Reading a phenylalanine-and-arginine surface, one swap at a time

The residue to notice first on this target is a loop phenylalanine. It sits beside a second phenylalanine, with lysines and arginines close by, so a binder here has to satisfy both greasy aromatic rings and a good deal of positive charge. The target is bacterial UDP-N-acetylmuramate-alanine ligase, possibly a single domain of it, an enzyme that helps build the cell wall precursor. Every structure and every effect below is a structural model's prediction: likely, but not verified by experiment.

Target sequence: MTKYHFVGIKGTGMSALAQILQGLHHEVQGSDYDKRFFTQRALEDKKIKLLPFTEANISSDEVVIAGNAFPDQHEEISKAREMGVPVYRYYDFWACWRRTIQVSR
Starting binder: MSITEAILILIDIELIIKQFKDGLEEEIDDELVFEQLENFVKDDKRFTANPEFVEVYEKYKGISAKLLLKGLIEVHKKEYKKTEKELKKLLQ

The two are predicted to dock like this:
């Protein structure tokens, strides 16, 4: 079980990945803009925690998955890198995780 | 590509498609939903690697988000059914 924090969790691919990881019994949360986005209903139905952007969201026991649209200067991404928390871009995480699944069975 | 990986990609696509369906049902900025749907299908390797998804995109791009989405759902059901059959064979 791993704790995942998504930066830009309302992104179409990000929200789908968040739901998959939660279904595999990982802890999942994420941040995004406050404006309601069309992906938000699925996240709310799954009771995935939705947060405003703040560097306070980042803790040392998390793995951060960052949407590709968010620059390294983003407050949460900067904080995670400063703390030495693992940070993956969406496509990099997906590629790495697919390899892990192939190895496991 | 392994069968387990293929199933996971199909589950991921299903979740993505459902989000677009939810957006159209809730009428949350229909123009944004349509734009995002077209861009996703046009540019995402999970869709562009499958010529049947590409055919649906080419047929309905710029025409109807509902028809594009309906077509994507039908291709996905077909692909999922094929992958399930293959999995059942391997588990025999």
């Amino acid at each position: 079980m791993t704790k995942y924090h998504f930066v830009g969790i309302k992104g179409t691919g990000m929200s789908a990945l968040a739901q998959i990881l939660q279904g595999l019994h990982h802890e999942v949360q994420g941040s995004d803009y406050d404006k309601r986005f069309f992906t938000q209903r699925a996240l709310e139905d799954k009771k995935i925690k939705l947060l405003p952007f703040t560097e306070a969201n980042i803790s040392s026991d998390e793995v951060v998955i960052a949407g590709n649209a968010f620059p390294d200067q983003h407050e949460e991404i900067s904080k995670a890198r400063e703390m030495g928390v693992p940070v993956y871009r969406y496509y990099d995480f997906w590629a790495c995780w697919r390899r892990t699944i192939q190895v496991s069975r | 590509m392994s069968i387990t990986e293929a199933i996971l990609i199909l589950i991921d696509i299903e979740l993505i498609i459902k989000q677009f369906k939810d957006g159209l049902e809730e009428e949350i900025d229909d123009e944004l939903v349509f734009e995002q749907l077209e861009n996703f299908v046009k540019d995402d390797k999970r869709f562009t690697a499958n010529p049947e998804f590409v055919e649906v995109y080419e047929k309905y791009k710029g025409i109807s988000a509902k028809l594009l989405l309906k077509g994507l759902i039908e291709v996905h059901k077909k692909e999922y059914k094929k992958t399930e059959k293959e999995l059942k064979k391997l588990l025999q």

The two rings are the target's Phe37 and Phe38. Around them lie Lys35, Arg36 and Arg41, and further off a second patch holds Trp94, Trp97 and Arg98. The binder, a 92-residue minibinder, covers this surface mainly with its first two helices. Each swap below is made on the baseline, meaning the best design so far, which at first is the starting binder.

1. The first design puts phenylalanine in place of Thr4, near the start of the binder's helix 1. Thr4 only grazes the target's Ile101. Swap in phenylalanine and the binder is predicted to end up binding about like the baseline, which stays as it was. Phe4 also makes only a marginal contact with Ile101, so the added bulk probably finds little surface to cover.

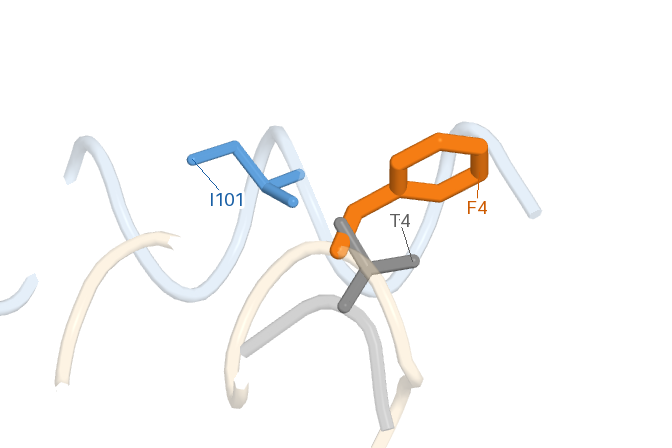
Phenylalanine in place of the binder's Thr4, near the target's Ile101; the old side chain is gray, the new one orange and the target's residue blue. In every panel, a dashed line is a polar contact in that particular model; the text goes by what most predictions agree on, which may be fewer bonds.

2. Next comes phenylalanine in place of Glu26, toward the end of helix 1. Glu26 forms salt bridges with the target's Arg36 and Arg41 and also lies against Arg41. With phenylalanine there, predicted binding comes out far weaker than for the baseline, which is kept. The model no longer settles on a reliable placement, so there are no new contacts to read. A likely reason is that an uncharged ring cannot replace the acid between two arginines.

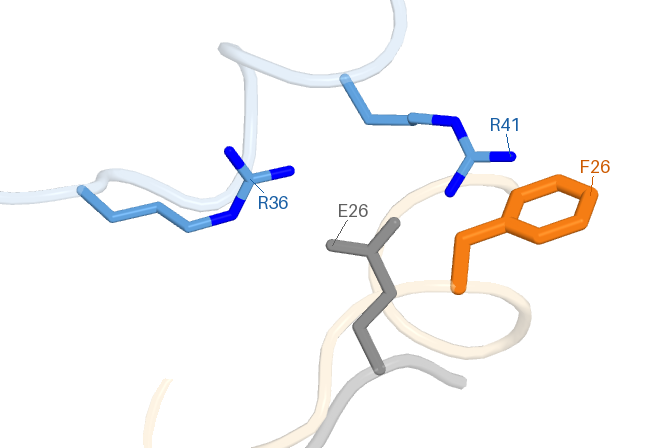
Phenylalanine in place of the binder's Glu26, with the target's Arg36 and Arg41.

3. This design has valine in place of Ile9 in helix 1, a trim of one carbon. Ile9 has just a slight contact with the target's Arg98. Seemingly, the valine variant's predicted affinity is higher than the baseline's, and it becomes the new baseline. Val9 itself has no lasting contact with the target, so the contacts do not explain the gain.

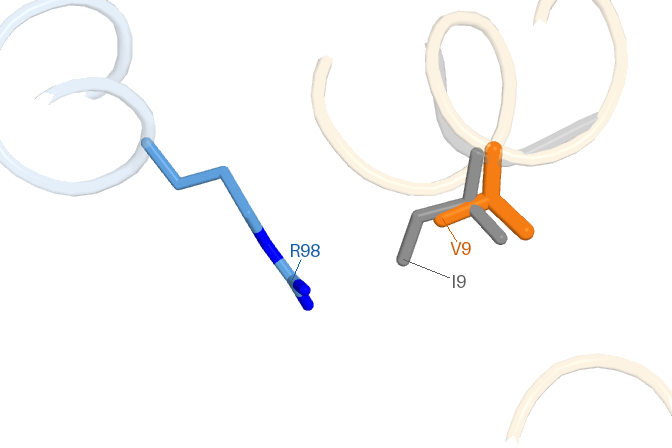
Valine in place of the binder's Ile9, with the target's Arg98.

4. Now lysine goes in place of the binder's Gln19, midway along helix 1. The Gln19 side chain hydrogen-bonds to the backbone of the target's Thr12 and to the side chains of the target's Ser15 and its own Gln19, and it rests on Thr39. The lysine variant shows much poorer predicted binding, and the baseline stands. No trustworthy pose emerges. Probably a positive charge is a poor substitute for a neutral amide with this many polar partners.

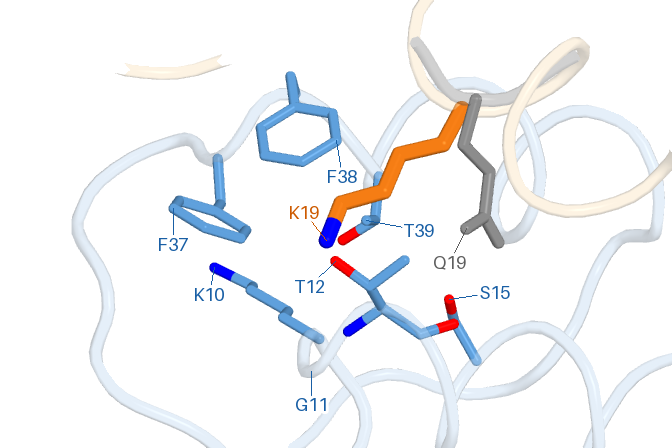
Lysine in place of the binder's Gln19, laid onto the earlier design's pose, with the target's Lys10, Gly11, Thr12, Ser15, Phe37, Phe38 and Thr39.

5. Here tyrosine takes the place of Glu25 in helix 1, which forms a salt bridge with the target's Arg41. The way I see it, tyrosine is a large predicted loss for binding, and the baseline is unchanged. The model cannot place this variant with confidence. Tyrosine is normally uncharged, so the likely cost is the acid that paired with Arg41.

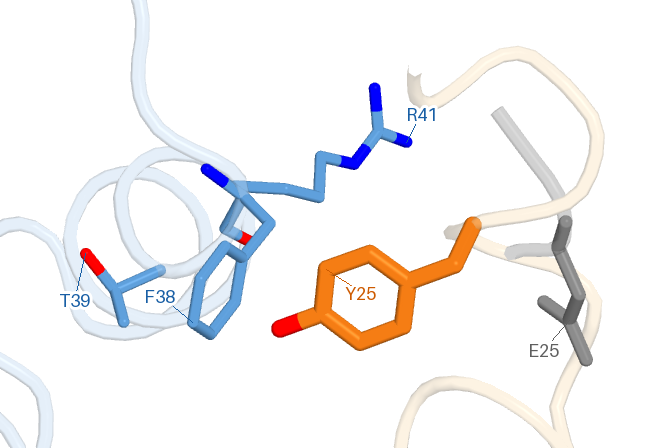
Tyrosine in place of the binder's Glu25, with the target's Phe38, Thr39 and Arg41.

6. In this design proline replaces Leu8, in the first half of helix 1, where the leucine sits against the target's Ile101. Swap in proline and the binder is predicted to end up far weaker, so it is not carried forward. Its docking becomes uncertain. Proline fits poorly inside a helix, and a disturbed helix 1 would probably affect much more than this one contact.

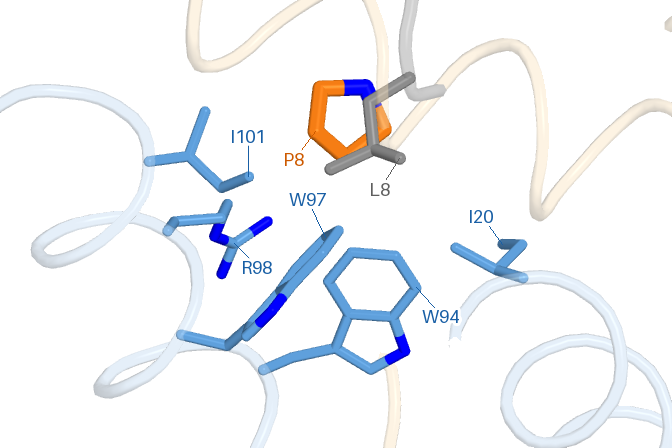
Proline in place of the binder's Leu8, with the target's Ile20, Trp94, Trp97, Arg98 and Ile101.

7. Asparagine now stands in place of Asp22, the helix 1 acid that lies against the target's Arg41. With asparagine, predicted binding comes out far weaker than for the baseline, which remains. No dependable interface is left to inspect. The two side chains are nearly the same size, so the missing negative charge beside Arg41 is the likely cause.

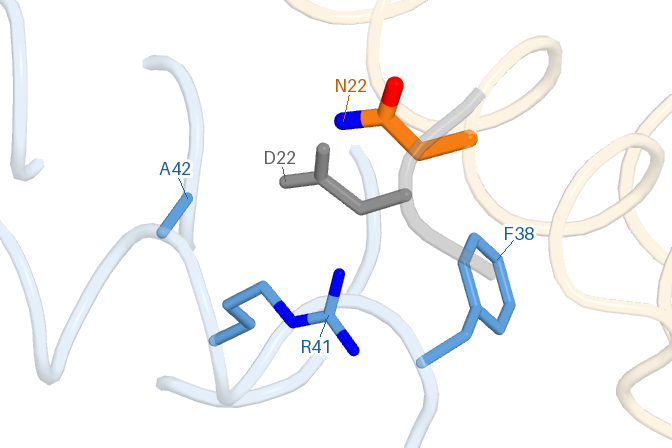
Asparagine in place of the binder's Asp22, with the target's Phe38, Arg41 and Ala42.

8. The same position gets lysine in place of Asp22, again where the aspartate touches the target's Arg41. Seemingly, the lysine variant's predicted affinity is far lower than the baseline's, and the baseline holds. Again the model is unsure where the binder sits. Lysine turns an attraction into a probable repulsion, since both side chains are then positive.

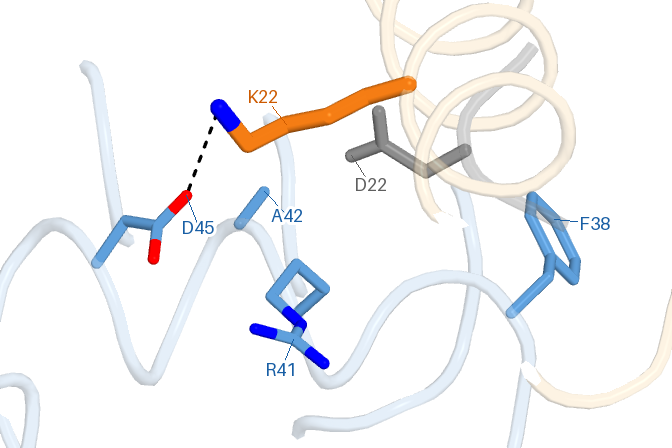
Lysine in place of the binder's Asp22, with the target's Phe38, Arg41, Ala42 and Asp45.

9. Back at Gln19, asparagine takes its place. At stake are the same hydrogen bonds to the target's Thr12 backbone, Ser15 and Gln19, and the contact with Thr39. The asparagine variant shows much poorer predicted binding, and the baseline is retained. The pose is not reliable. Asparagine keeps the amide but is one carbon shorter, so reach probably matters here as well as polarity.

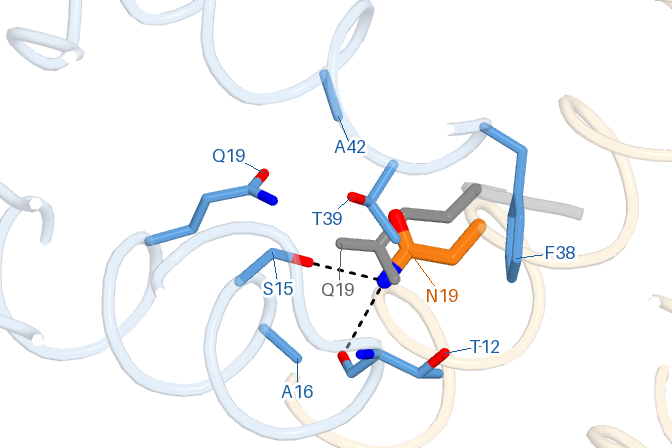
Asparagine in place of the binder's Gln19, with the target's Thr12, Ser15, Ala16, Gln19, Phe38, Thr39 and Ala42.

10. Tyrosine in place of the binder's Gln19 tests the same spot and the same polar contacts with a large ring. The way I see it, tyrosine is another large predicted loss for binding, and the baseline does not move. The model offers no firm placement. Tyrosine has a polar hydroxyl but no amide, and its bulk is probably hard to fit where glutamine was.

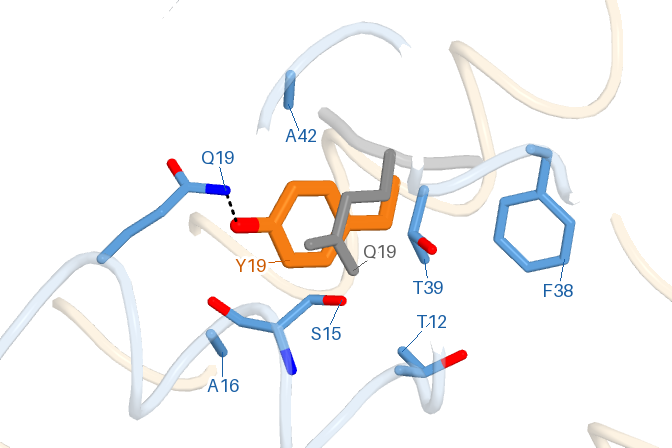
Tyrosine in place of the binder's Gln19, with the target's Thr12, Ser15, Ala16, Gln19, Phe38, Thr39 and Ala42.

11. Proline in place of Asp22 returns to the acid lying against the target's Arg41. Swap in proline and the binder is predicted to end up far weaker, so the baseline stays. Its position on the target is left unresolved. Proline removes the negative charge and also suits a helix badly; either could be to blame.

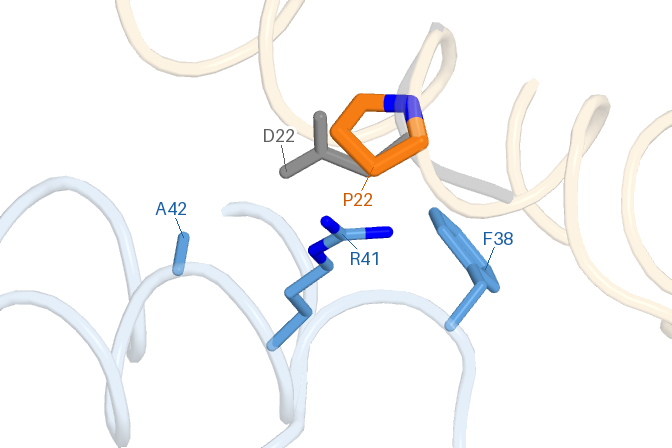
Proline in place of the binder's Asp22, with the target's Phe38, Arg41 and Ala42.

12. Moving to helix 2, phenylalanine replaces Leu32, which packs against the target's Phe37. With phenylalanine, predicted binding comes out far weaker than for the baseline, which is kept. The model finds no convincing pose. Both side chains are greasy, so size is the likelier problem: the ring may be too big for the space leucine fills.

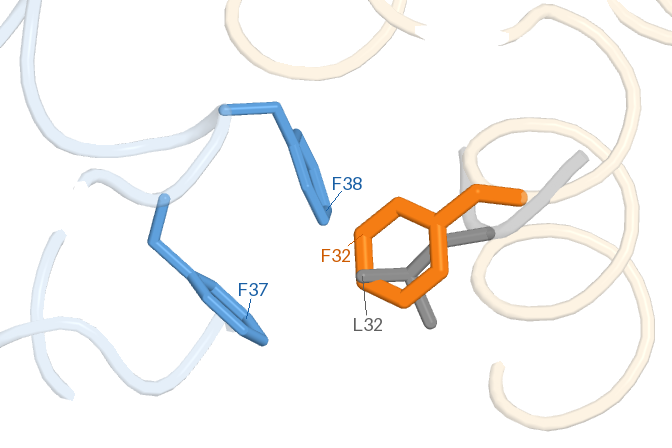
Phenylalanine in place of the binder's Leu32, with the target's Phe37 and Phe38.

13. Lysine in place of Glu26 revisits the acid that bridges the target's Arg36 and Arg41. Seemingly, the lysine variant's predicted affinity is far lower than the baseline's, and it is set aside. The predicted complex is too uncertain to yield contacts. A positive side chain facing two arginines probably repels them.

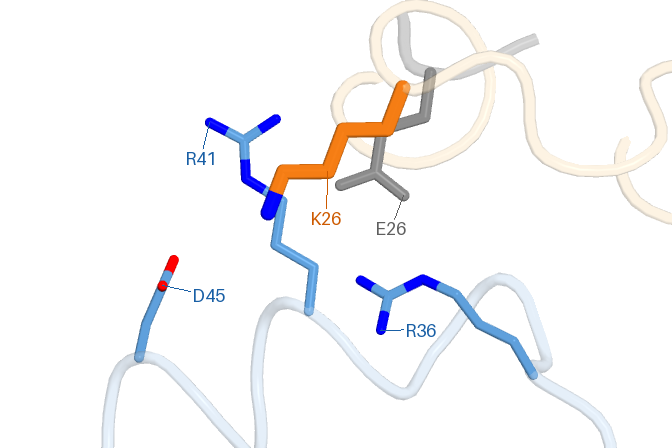
Lysine in place of the binder's Glu26, laid onto the earlier design's pose, with the target's Arg36, Arg41 and Asp45.

14. This design has lysine in place of Ile7 in helix 1, a residue with no steady contact with the target. The lysine variant shows far better predicted binding and becomes the new baseline. Lys7 does not touch the target steadily either. Elsewhere, the binder's Ile28 now packs on the target's Phe38, Leu32 on Lys35, and Glu35 forms a salt bridge with Lys35, while Glu26 loses its salt bridge with Arg41. How a swap at position 7 leads to these changes is not clear from the contacts.

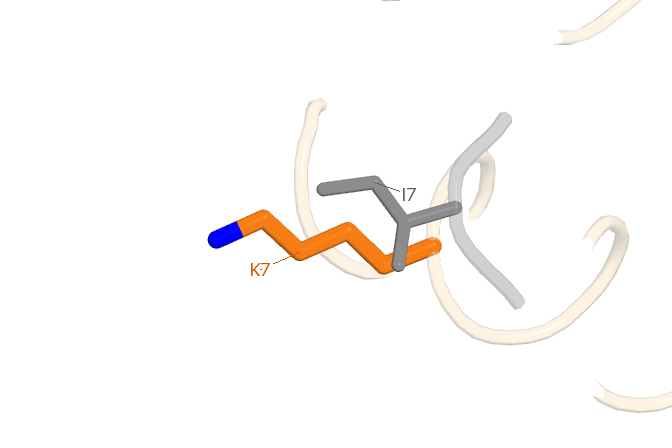
Lysine in place of the binder's Ile7, with no target residue close enough to be drawn.

15. Arginine goes in place of Leu15 in helix 1, which packs on the target's Ala16, Gln19 and Ile20. The way I see it, arginine is a predicted loss for binding, and the baseline stays. Arg15 still lies against Ala16 and Gln19 but no longer against Ile20, and it comes near the target's Lys46. Losing a greasy contact and placing two positive charges close together probably both count against it.

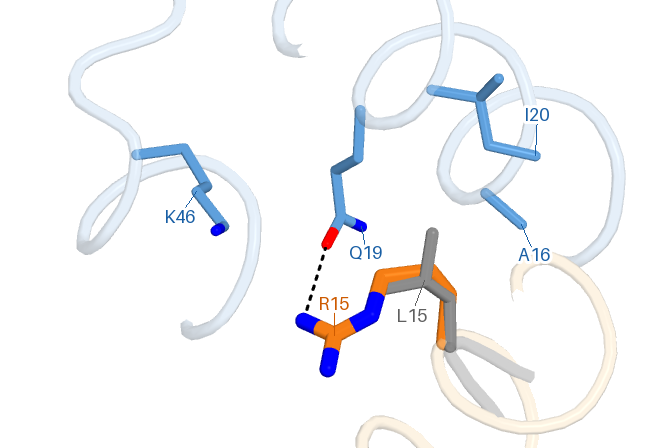
Arginine in place of the binder's Leu15, with the target's Ala16, Gln19, Ile20 and Lys46.

16. Aspartate in place of Glu26 keeps the acid but shortens it. In the current baseline, Glu26 has a salt bridge with the target's Arg36 and packs on Arg41. Swap in aspartate and the binder is predicted to end up binding about like the baseline, which is retained. Asp26 packs on Arg41 and forms its salt bridge there instead. Keeping the negative charge, even with a different arginine as partner, seems to be enough.

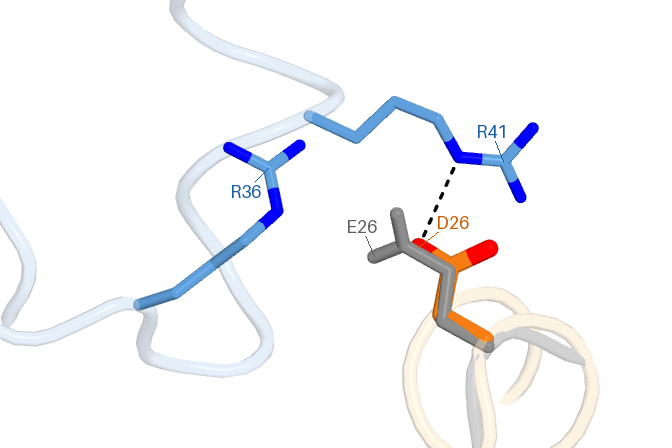
Aspartate in place of the binder's Glu26, with the target's Arg36 and Arg41.

17. Threonine replaces Glu5, near the start of helix 1, where the glutamate packs on the target's Arg98 and forms a salt bridge with it. With threonine, predicted binding comes out about equal to the baseline, which does not change. Thr5 still rests on Arg98 and gains a hydrogen bond to the target's Gln102, which may make up for the lost salt bridge.

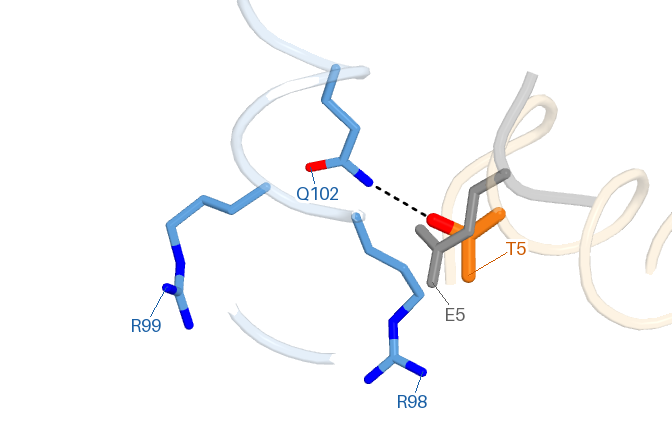
Threonine in place of the binder's Glu5, with the target's Arg98, Arg99 and Gln102.

18. Leucine takes the place of Phe47 in helix 3, a residue with no steady contact with the target. Seemingly, the leucine variant's predicted affinity is higher than the baseline's, and it is carried forward as the new baseline. Leu47 makes no steady contact either. Elsewhere, Glu26 regains its salt bridge with Arg41, Phe40 packs on the target's Gly13, and the backbone of the binder's Lys42 hydrogen-bonds to Asn68, while Asp43 stops packing on Asn68. These changes accompany the gain, but the contacts do not show how the swap causes them.

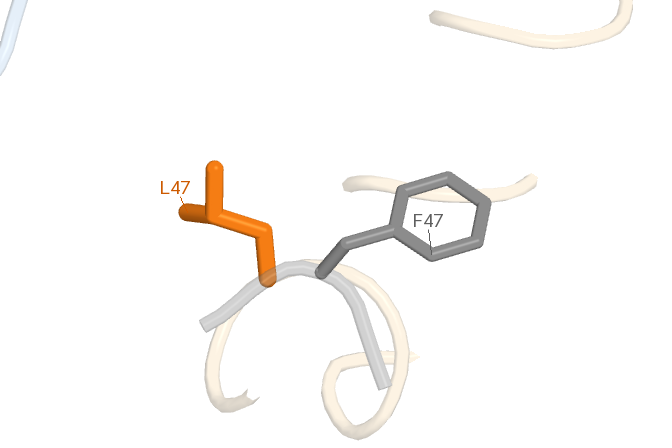
Leucine in place of the binder's Phe47, with no target residue close enough to be drawn.

19. Glutamine goes in place of Leu37 in helix 2, which packs on the target's Phe38. The glutamine variant shows poorer predicted binding, and the baseline stays. Gln37 hydrogen-bonds to the target's Thr12, and elsewhere Leu8 packs on Arg98 and Asp43 on Asn68. Against that, Glu26 no longer packs on Arg41, Ile28 leaves Phe38, and Glu35 loses its salt bridge with Lys35. A polar side chain is probably a poor trade for a greasy one beside Phe38.

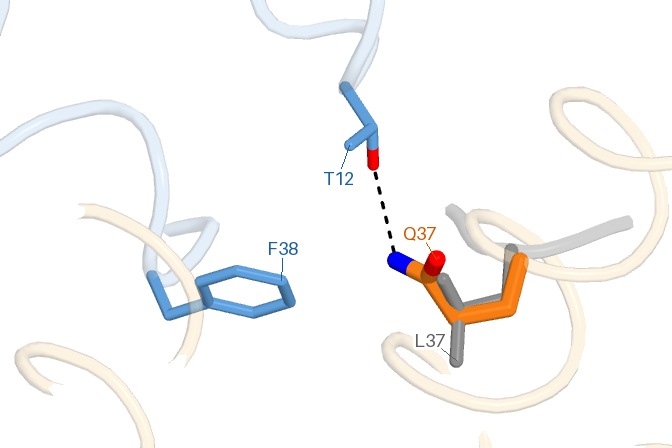
Glutamine in place of the binder's Leu37, with the target's Thr12 and Phe38.

The best design overall therefore combines three swaps: lysine for Ile7, valine for Ile9 and leucine for Phe47. It is predicted to bind far better than the starting binder, with a confidently modelled interface.

Best binder: MSITEAKLVLIDIELIIKQFKDGLEEEIDDELVFEQLENFVKDDKRLTANPEFVEVYEKYKGISAKLLLKGLIEVHKKEYKKTEKELKKLLQ

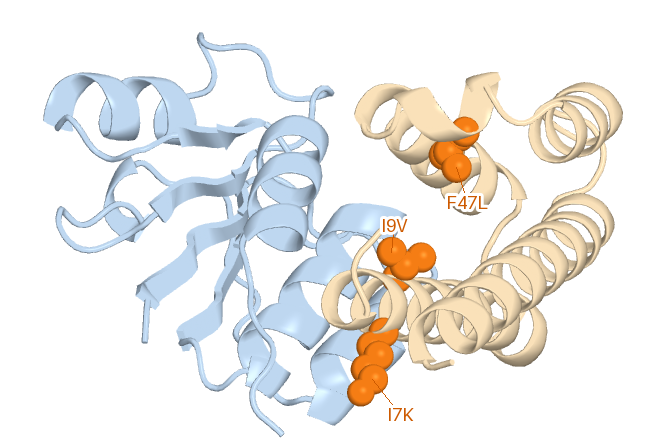
The whole complex of the best design, target pale blue and binder pale orange, with the side chains that differ from the starting binder as orange spheres.

What does this target want from a binder? The predictions favor acids facing its arginines. In the best design, Asp22, Glu25 and Glu26 all form salt bridges with Arg41, and Glu26 also reaches Arg36. At position 26 either acid serves, while a ring or a positive charge does not; at 22, even the uncharged near-twin asparagine fails. Glu5 is more forgiving, since threonine does about as well beside Arg98.

Position 19 calls for glutamine itself: a shorter amide, a lysine and a tyrosine are all predicted to be much worse. Around Phe37 and Phe38, the predictions favor greasy side chains of the right size, with leucine at 32 and 37. Leucine at 15 similarly suits Ala16, Gln19 and Ile20.

What to avoid is positive charge near Arg36, Arg41 or Lys46, proline within helix 1, and extra bulk at position 32. The three swaps that helped involve residues with little or no contact with the target, so positions away from the interface deserve testing too, even though the contacts do not say why these particular ones work.